Interviewer: What is the target, and where does the binder sit?

Designer: It is a DUF4439 domain-containing protein from Nocardioides daejeonensis. The site is mostly helical, with alanines and larger hydrophobic residues flanked by charged ones. All structures and outcomes here are computed predictions, with no experimental measurement behind them.

Interviewer: The target sequence is: MTTTLEALQTTLAGEHAAVWTYATLGGQTSQSAQAVLFDRIARGYVVHRARRDQLISMVRDLGVVPAPAAPAYELLNRAATPTQVTNAALALEQRCAGVYADLVAATVEQQRQWAITALTDAAVRGLGYRGSPEIFPGLAEFADR

The starting design, a three-helix minibinder of 63 residues, is: MTKEEKKEILDEYLKWLAPLLPKIIEKIPEEKKKEEFKKKFGNPSDLLKDIKKKLEKEFLDEK

Predicted starting complex, target first:
């Protein structure tokens, strides 16, 4: 059984990783060559920064020091191609959705409503990546790249 | 992307999402808390229906 504090800190750790991941994917994505993908990454970065800051505030409201970002993170893949960037972002959003589902279970009232919104937002962003040109449809011959 | 291709992608994606939501109820530690969740948000399938509706709007168009 996970306490609310433990779930909040775990979710914050997830958002630290998400902010790092989105910053890295943004650096691997050409705005001029991949304008739509770049914009999707940039918007995701802003959202995850906001979620991180909100979680920091929630932990501080409990009188506890928020867990800091780790010194280093790793990507799912090398993110060298737009397809790899998109797959990494999809995997991240699916992982975030799972983490927010756990937070829903560990919270009540306003925090639970907040977590349900975050879960829903992650699911929506993930579908955006899953249905994007970089993955589908004619990308089957390039899916491994 | 055709409407049929979009529906196929959405159906596959919902298969990934669907198992996450029932586990919410199973993780709530007390029967009283489970009942409160059901009263306010319904069972997990109702939450899934709400999320599905939003995904359909964002991905398939409303019509």

What does I28->L + L55->M do to the binder?

Designer: Predicted binding is weaker. Loop residue 28 still rests on target A105, and residue 55 in helix 3 still meets target A123, V124 and L127. The unchanged contacts leave the loss unexplained, and the starting design remains the parent sequence.

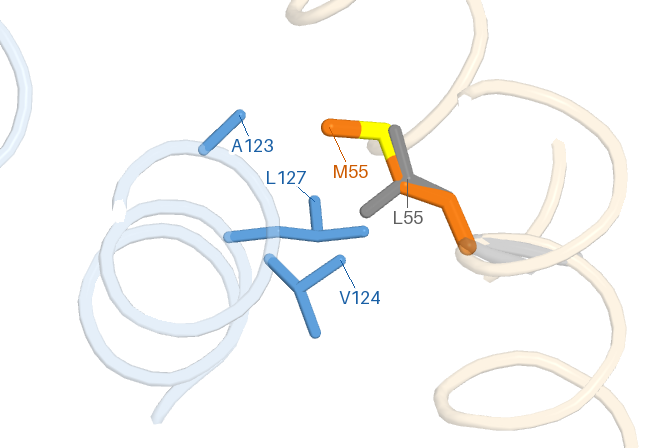
L55->M is shown with target A123, V124 and L127, with the old side chain gray, the new one orange and target residues blue. Dashes in these pictures mark polar contacts in a single prediction; the text goes by what most predictions agree on, which may be fewer bonds.

Interviewer: What about L47->F, in helix 3?

Designer: Predicted affinity falls sharply. L47 only grazes target I116, and the mutant has no reliable binding pose. The bulky ring may disturb the binder's own packing.

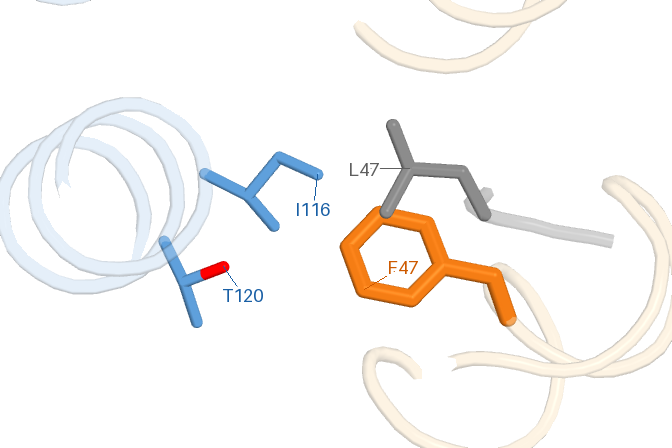
L47->F is shown with target I116 and T120.

Interviewer: And M1->V + Y13->F?

Designer: This mutant ranks far worse and cannot be placed confidently. In the parent sequence, the binder's M1 lies against target F136. Y13, in helix 1, contacts target A123, G126, L127 and R130, and hydrogen bonds to the backbone of A123 and L127. Phenylalanine lacks the hydroxyl for those bonds, but either edit could contribute.

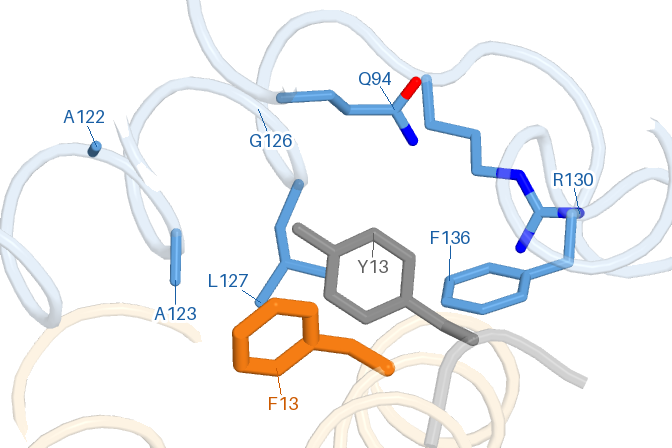
Y13->F is shown with target residues including A123, G126, L127 and R130.

Interviewer: How does M1->L fare?

Designer: The modelled interaction gets weaker. Methionine packs against target F136, whereas leucine only brushes it and G131. The longer, flexible side chain probably reaches better.

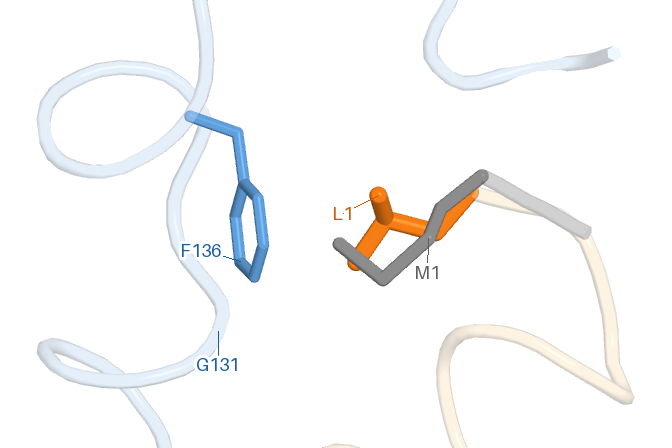
Binder M1->L is shown with target G131 and F136.

Interviewer: What happens with L20->I + I28->F?

Designer: The modelled interface deteriorates. L20 in helix 1 covers target A97 and G98, while isoleucine just skims target A101. F28 keeps target A105 and adds R112. Lost packing at position 20 may outweigh that gain, though the edits are not separated.

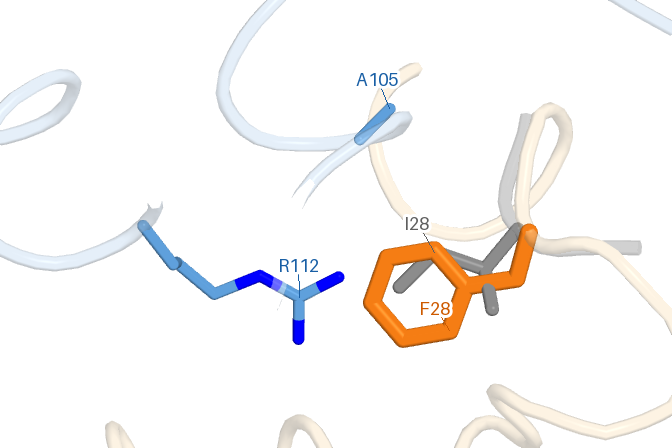
I28->F is shown with target A105 and R112.

Interviewer: And E12->F, in helix 1?

Designer: Predicted binding is much weaker. E12 forms a salt bridge with target R130, and the mutant has no dependable pose. An uncharged ring cannot replace that pairing, which likely explains the drop.

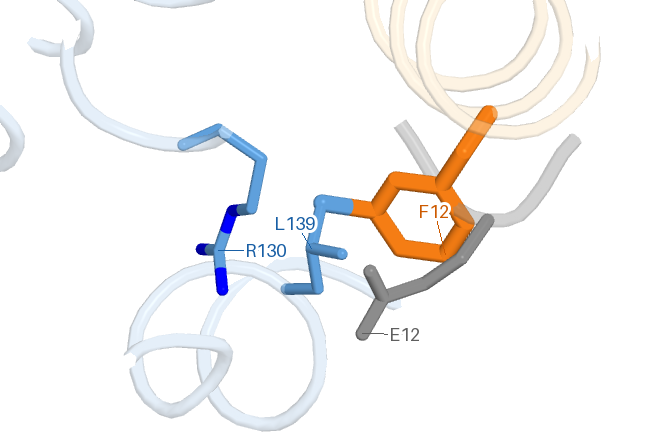
E12->F is shown with target R130 and L139.

Interviewer: What about E58->Q + F59->E, in helix 3?

Designer: Predicted affinity falls steeply, and the binding pose becomes uncertain. E58 originally lies on target V124, and F59 on target L127 and G131. Putting a charge on that nonpolar patch is a plausible cause, but both edits remain suspects.

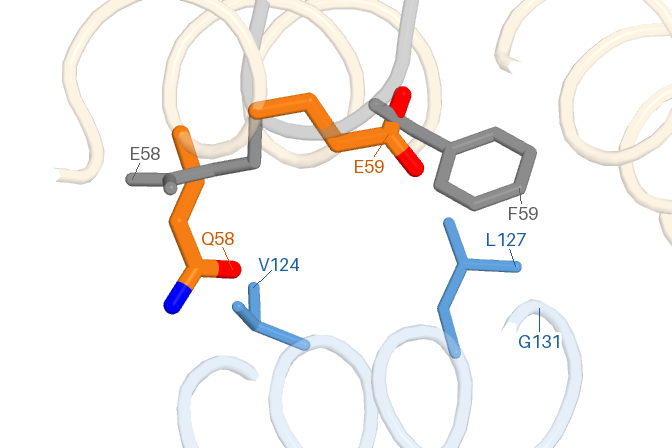
E58->Q + F59->E is overlaid on the earlier design's pose, with target V124, L127 and G131.

Interviewer: And P22->K, in helix 1?

Designer: Predicted affinity rises, and this mutant becomes the parent sequence. Neither residue contacts the target steadily, but the neighbouring binder L21 now meets target L119. Proline interrupts helical hydrogen bonding, so replacing it may let the helix settle better.

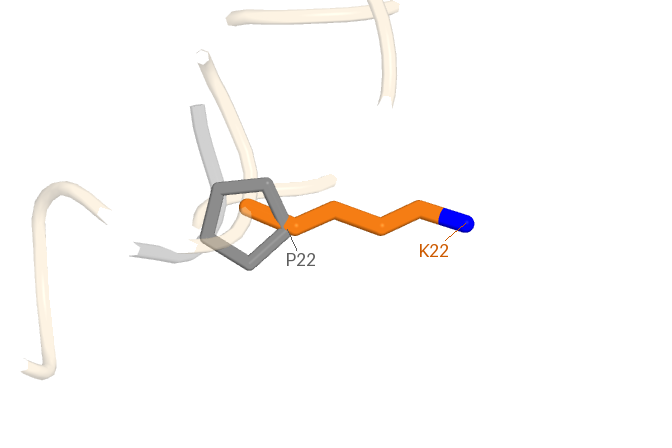
P22->K is shown with no target residue close enough to draw.

Interviewer: What does L10->I do in the same helix?

Designer: The mutant ranks far worse, with no trustworthy pose. L10 has only a glancing contact with target L127, too little to explain this. Isoleucine branches nearer the backbone and may upset the binder's fold.

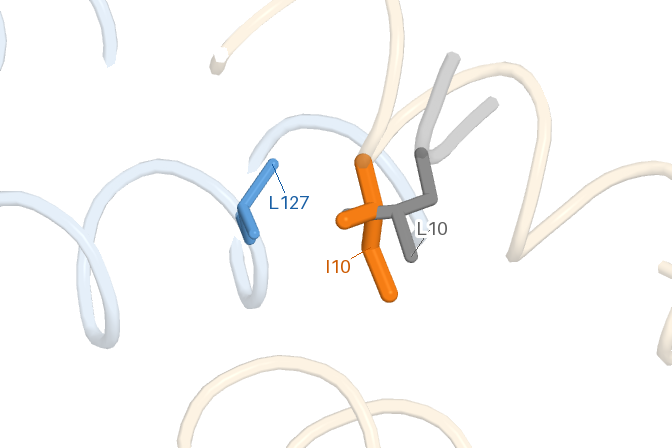
L10->I is shown with target L127.

Interviewer: How about Y13->I?

Designer: The modelled interaction gets much weaker, and no convincing pose emerges. Isoleucine has neither the ring that spreads across target A123, G126, L127 and R130 nor the hydroxyl for bonding to the backbone. Both losses probably matter.

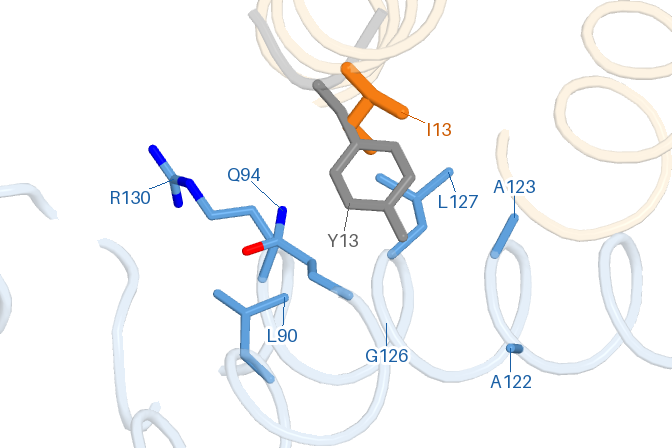
Y13->I is overlaid on the earlier design's pose, with target residues including A123, G126, L127 and R130.

Interviewer: And Y13->F alone?

Designer: Predicted binding is weaker. The ring keeps the same packing partners, but the hydrogen bonds to target A123 and L127 disappear. The loss is smaller than with isoleucine, suggesting that ring and hydroxyl each contribute.

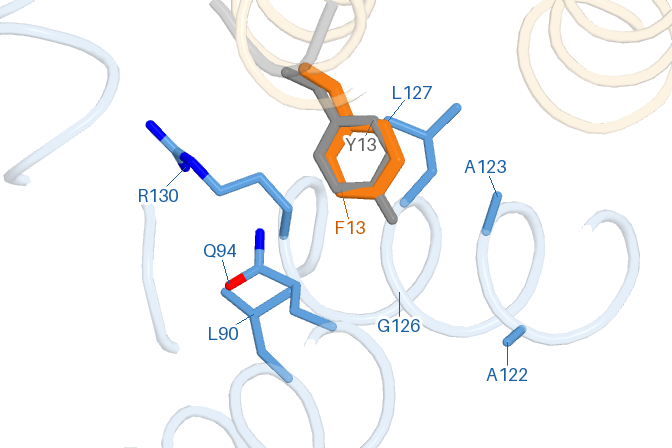
Y13->F is shown with target residues including A123, G126, L127 and R130.

Interviewer: What comes of F41->Y + L47->F?

Designer: The modelled interface deteriorates. Loop residue F41 lies against target R112 and I116, whereas tyrosine only brushes Q113 and I116. Position 47 loses its faint contact with I116. Binder K40 gains a hydrogen bond to target Q113, but I28 leaves target A105, so this region seems to sit more loosely.

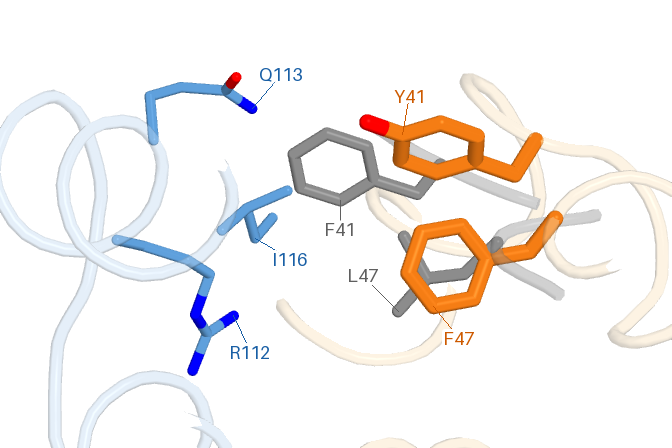
F41->Y + L47->F is shown with target R112, Q113 and I116.

Interviewer: And E58->D?

Designer: Predicted affinity falls. Aspartate keeps the charge but hardly reaches target V124, suggesting that glutamate's extra carbon supplies useful packing. Elsewhere, binder K27 replaces I28 against target A105.

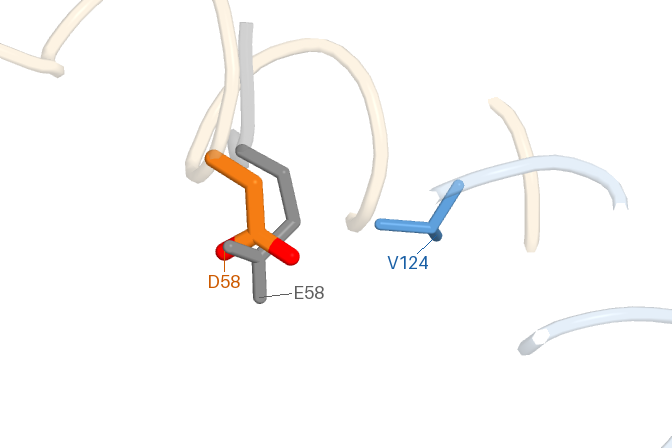
E58->D is shown with target V124.

Interviewer: How does L55->A compare?

Designer: It ranks worse. Leucine covers target A123, V124 and L127, while alanine merely skims the latter two. Binder K27 picks up target A105, apparently too little to offset the lost hydrophobic contact.

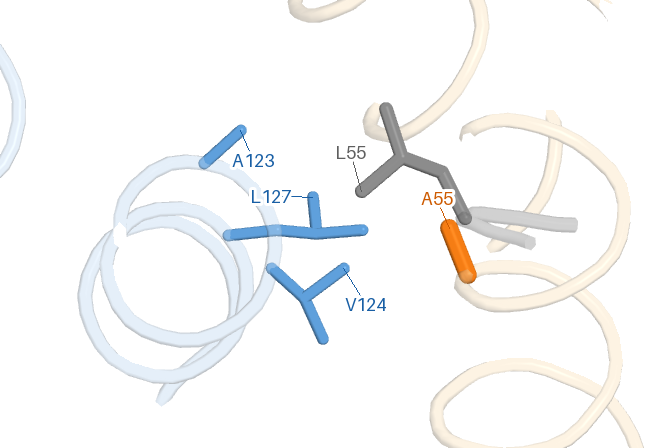
L55->A is shown with target A123, V124 and L127.

Interviewer: What about E5->Q + I24->V, in helix 1?

Designer: Predicted binding is about the same, so the parent sequence stays. Residue 5 keeps target F136, and residue 24 keeps target A101 while trading V104 for A105. Nearby contacts reshuffle: target R112 gains binder I28 but loses F37, and target I116 gains binder L47 but loses F41. These shifts may cancel out.

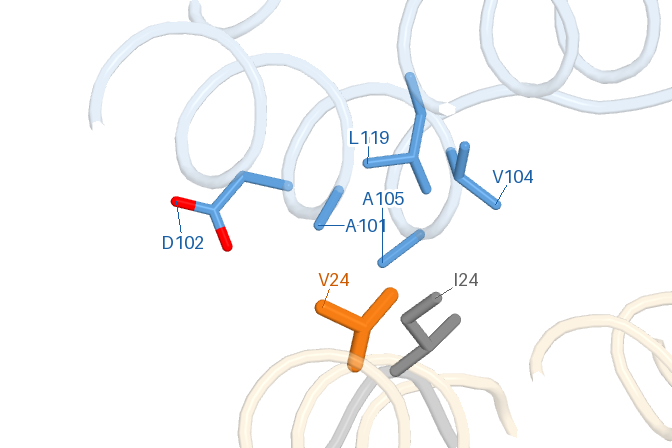
I24->V is shown with target residues including A101, V104 and A105.

Interviewer: And L21->V + F41->Y?

Designer: Predicted binding is much stronger, making this the new parent sequence. Position 21 actually loses target L119, and position 41 keeps target I116 but loses R112. The gains lie in helix 2: binder K33 meets target V108 and hydrogen bonds through its own backbone to R112, while binder E36 forms a salt bridge with R112. The edits may free that arginine for polar partners, but neither can be credited alone.

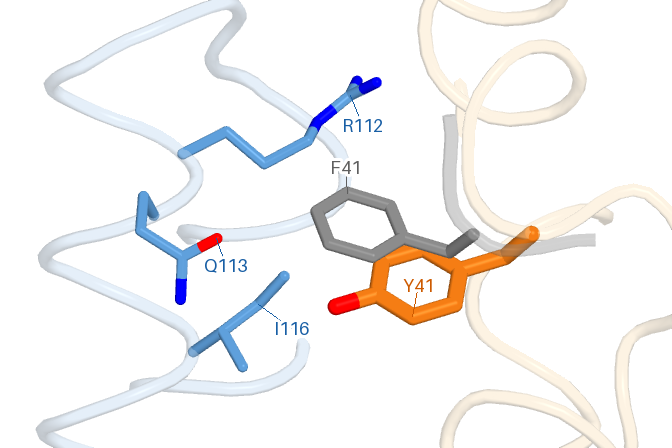
F41->Y is shown with target R112, Q113 and I116.

Interviewer: What does I24->V + I28->L do?

Designer: The modelled interaction gets weaker. The smaller V24 keeps target A101 and V104 but loses A105. Residue 28 goes from packing against A105 to grazing it and R112. Although binder K27 reaches A105, K33 loses target V108 and its bond to R112, suggesting that the disturbance spreads to helix 2.

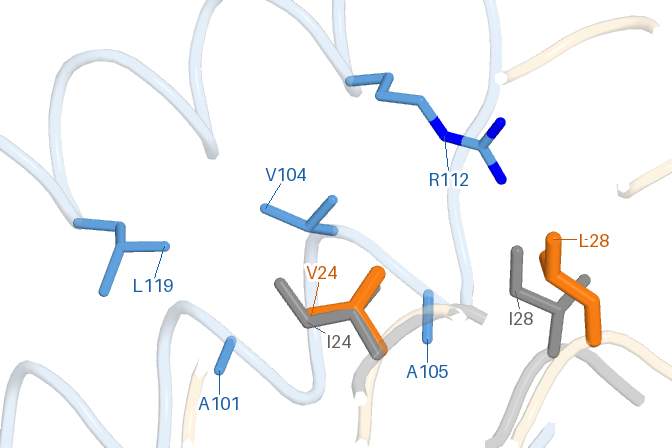
I24->V + I28->L is shown with target residues including A101, V104, A105 and R112.

Interviewer: And I28->L + L55->M on this parent sequence?

Designer: Predicted affinity falls. Residue 28 keeps target A105, while residue 55 retains target V124 and L127 but loses A123. Binder K33 and E36 lose their bonds to target R112, and E36 also leaves target V108. Those distant losses may account for part of the decline.

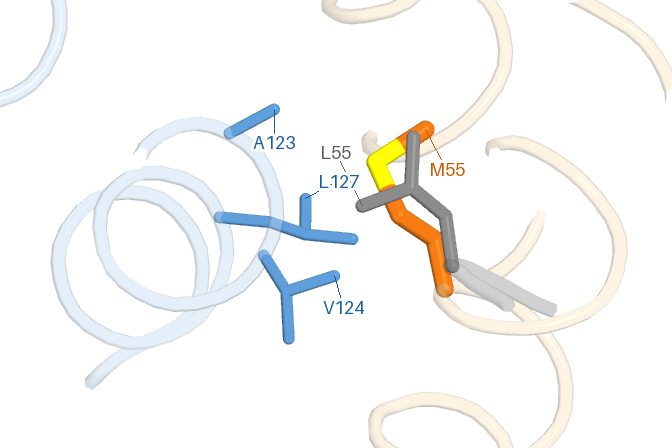
L55->M is shown with target A123, V124 and L127.

Interviewer: Which design is best overall?

Designer: The one carrying L21->V + P22->K + F41->Y. It ranks far better than the start and has a confidently predicted interface. Its sequence is: MTKEEKKEILDEYLKWLAPLVKKIIEKIPEEKKKEEFKKKYGNPSDLLKDIKKKLEKEFLDEK

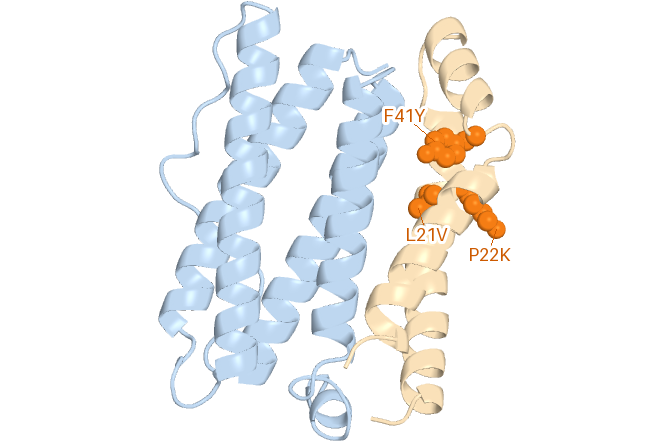
The whole final complex is shown with the target pale blue, the binder pale orange and the side chains from L21->V + P22->K + F41->Y as orange spheres.

Interviewer: What does this target want from a binder?

Designer: The predictions favor tyrosine at binder position 13, for both packing and hydrogen bonds to the target backbone, and glutamate at 12 opposite target R130. They favor side chains that reach the target's nonpolar surface: methionine at 1, leucine at 55 and glutamate at 58. Paired edits suggest, less firmly, keeping hydrophobic L20, I28 and F59.

They also favor lysine over proline at 22, and V21 together with Y41, a combination in which binder K33 and E36 engage target R112. The edits to avoid are those that shorten the packing side chains at 1, 55 or 58, remove the polar groups at 12 or 13, or put isoleucine at 10 or phenylalanine at 47, where even residues with little target contact appear to matter.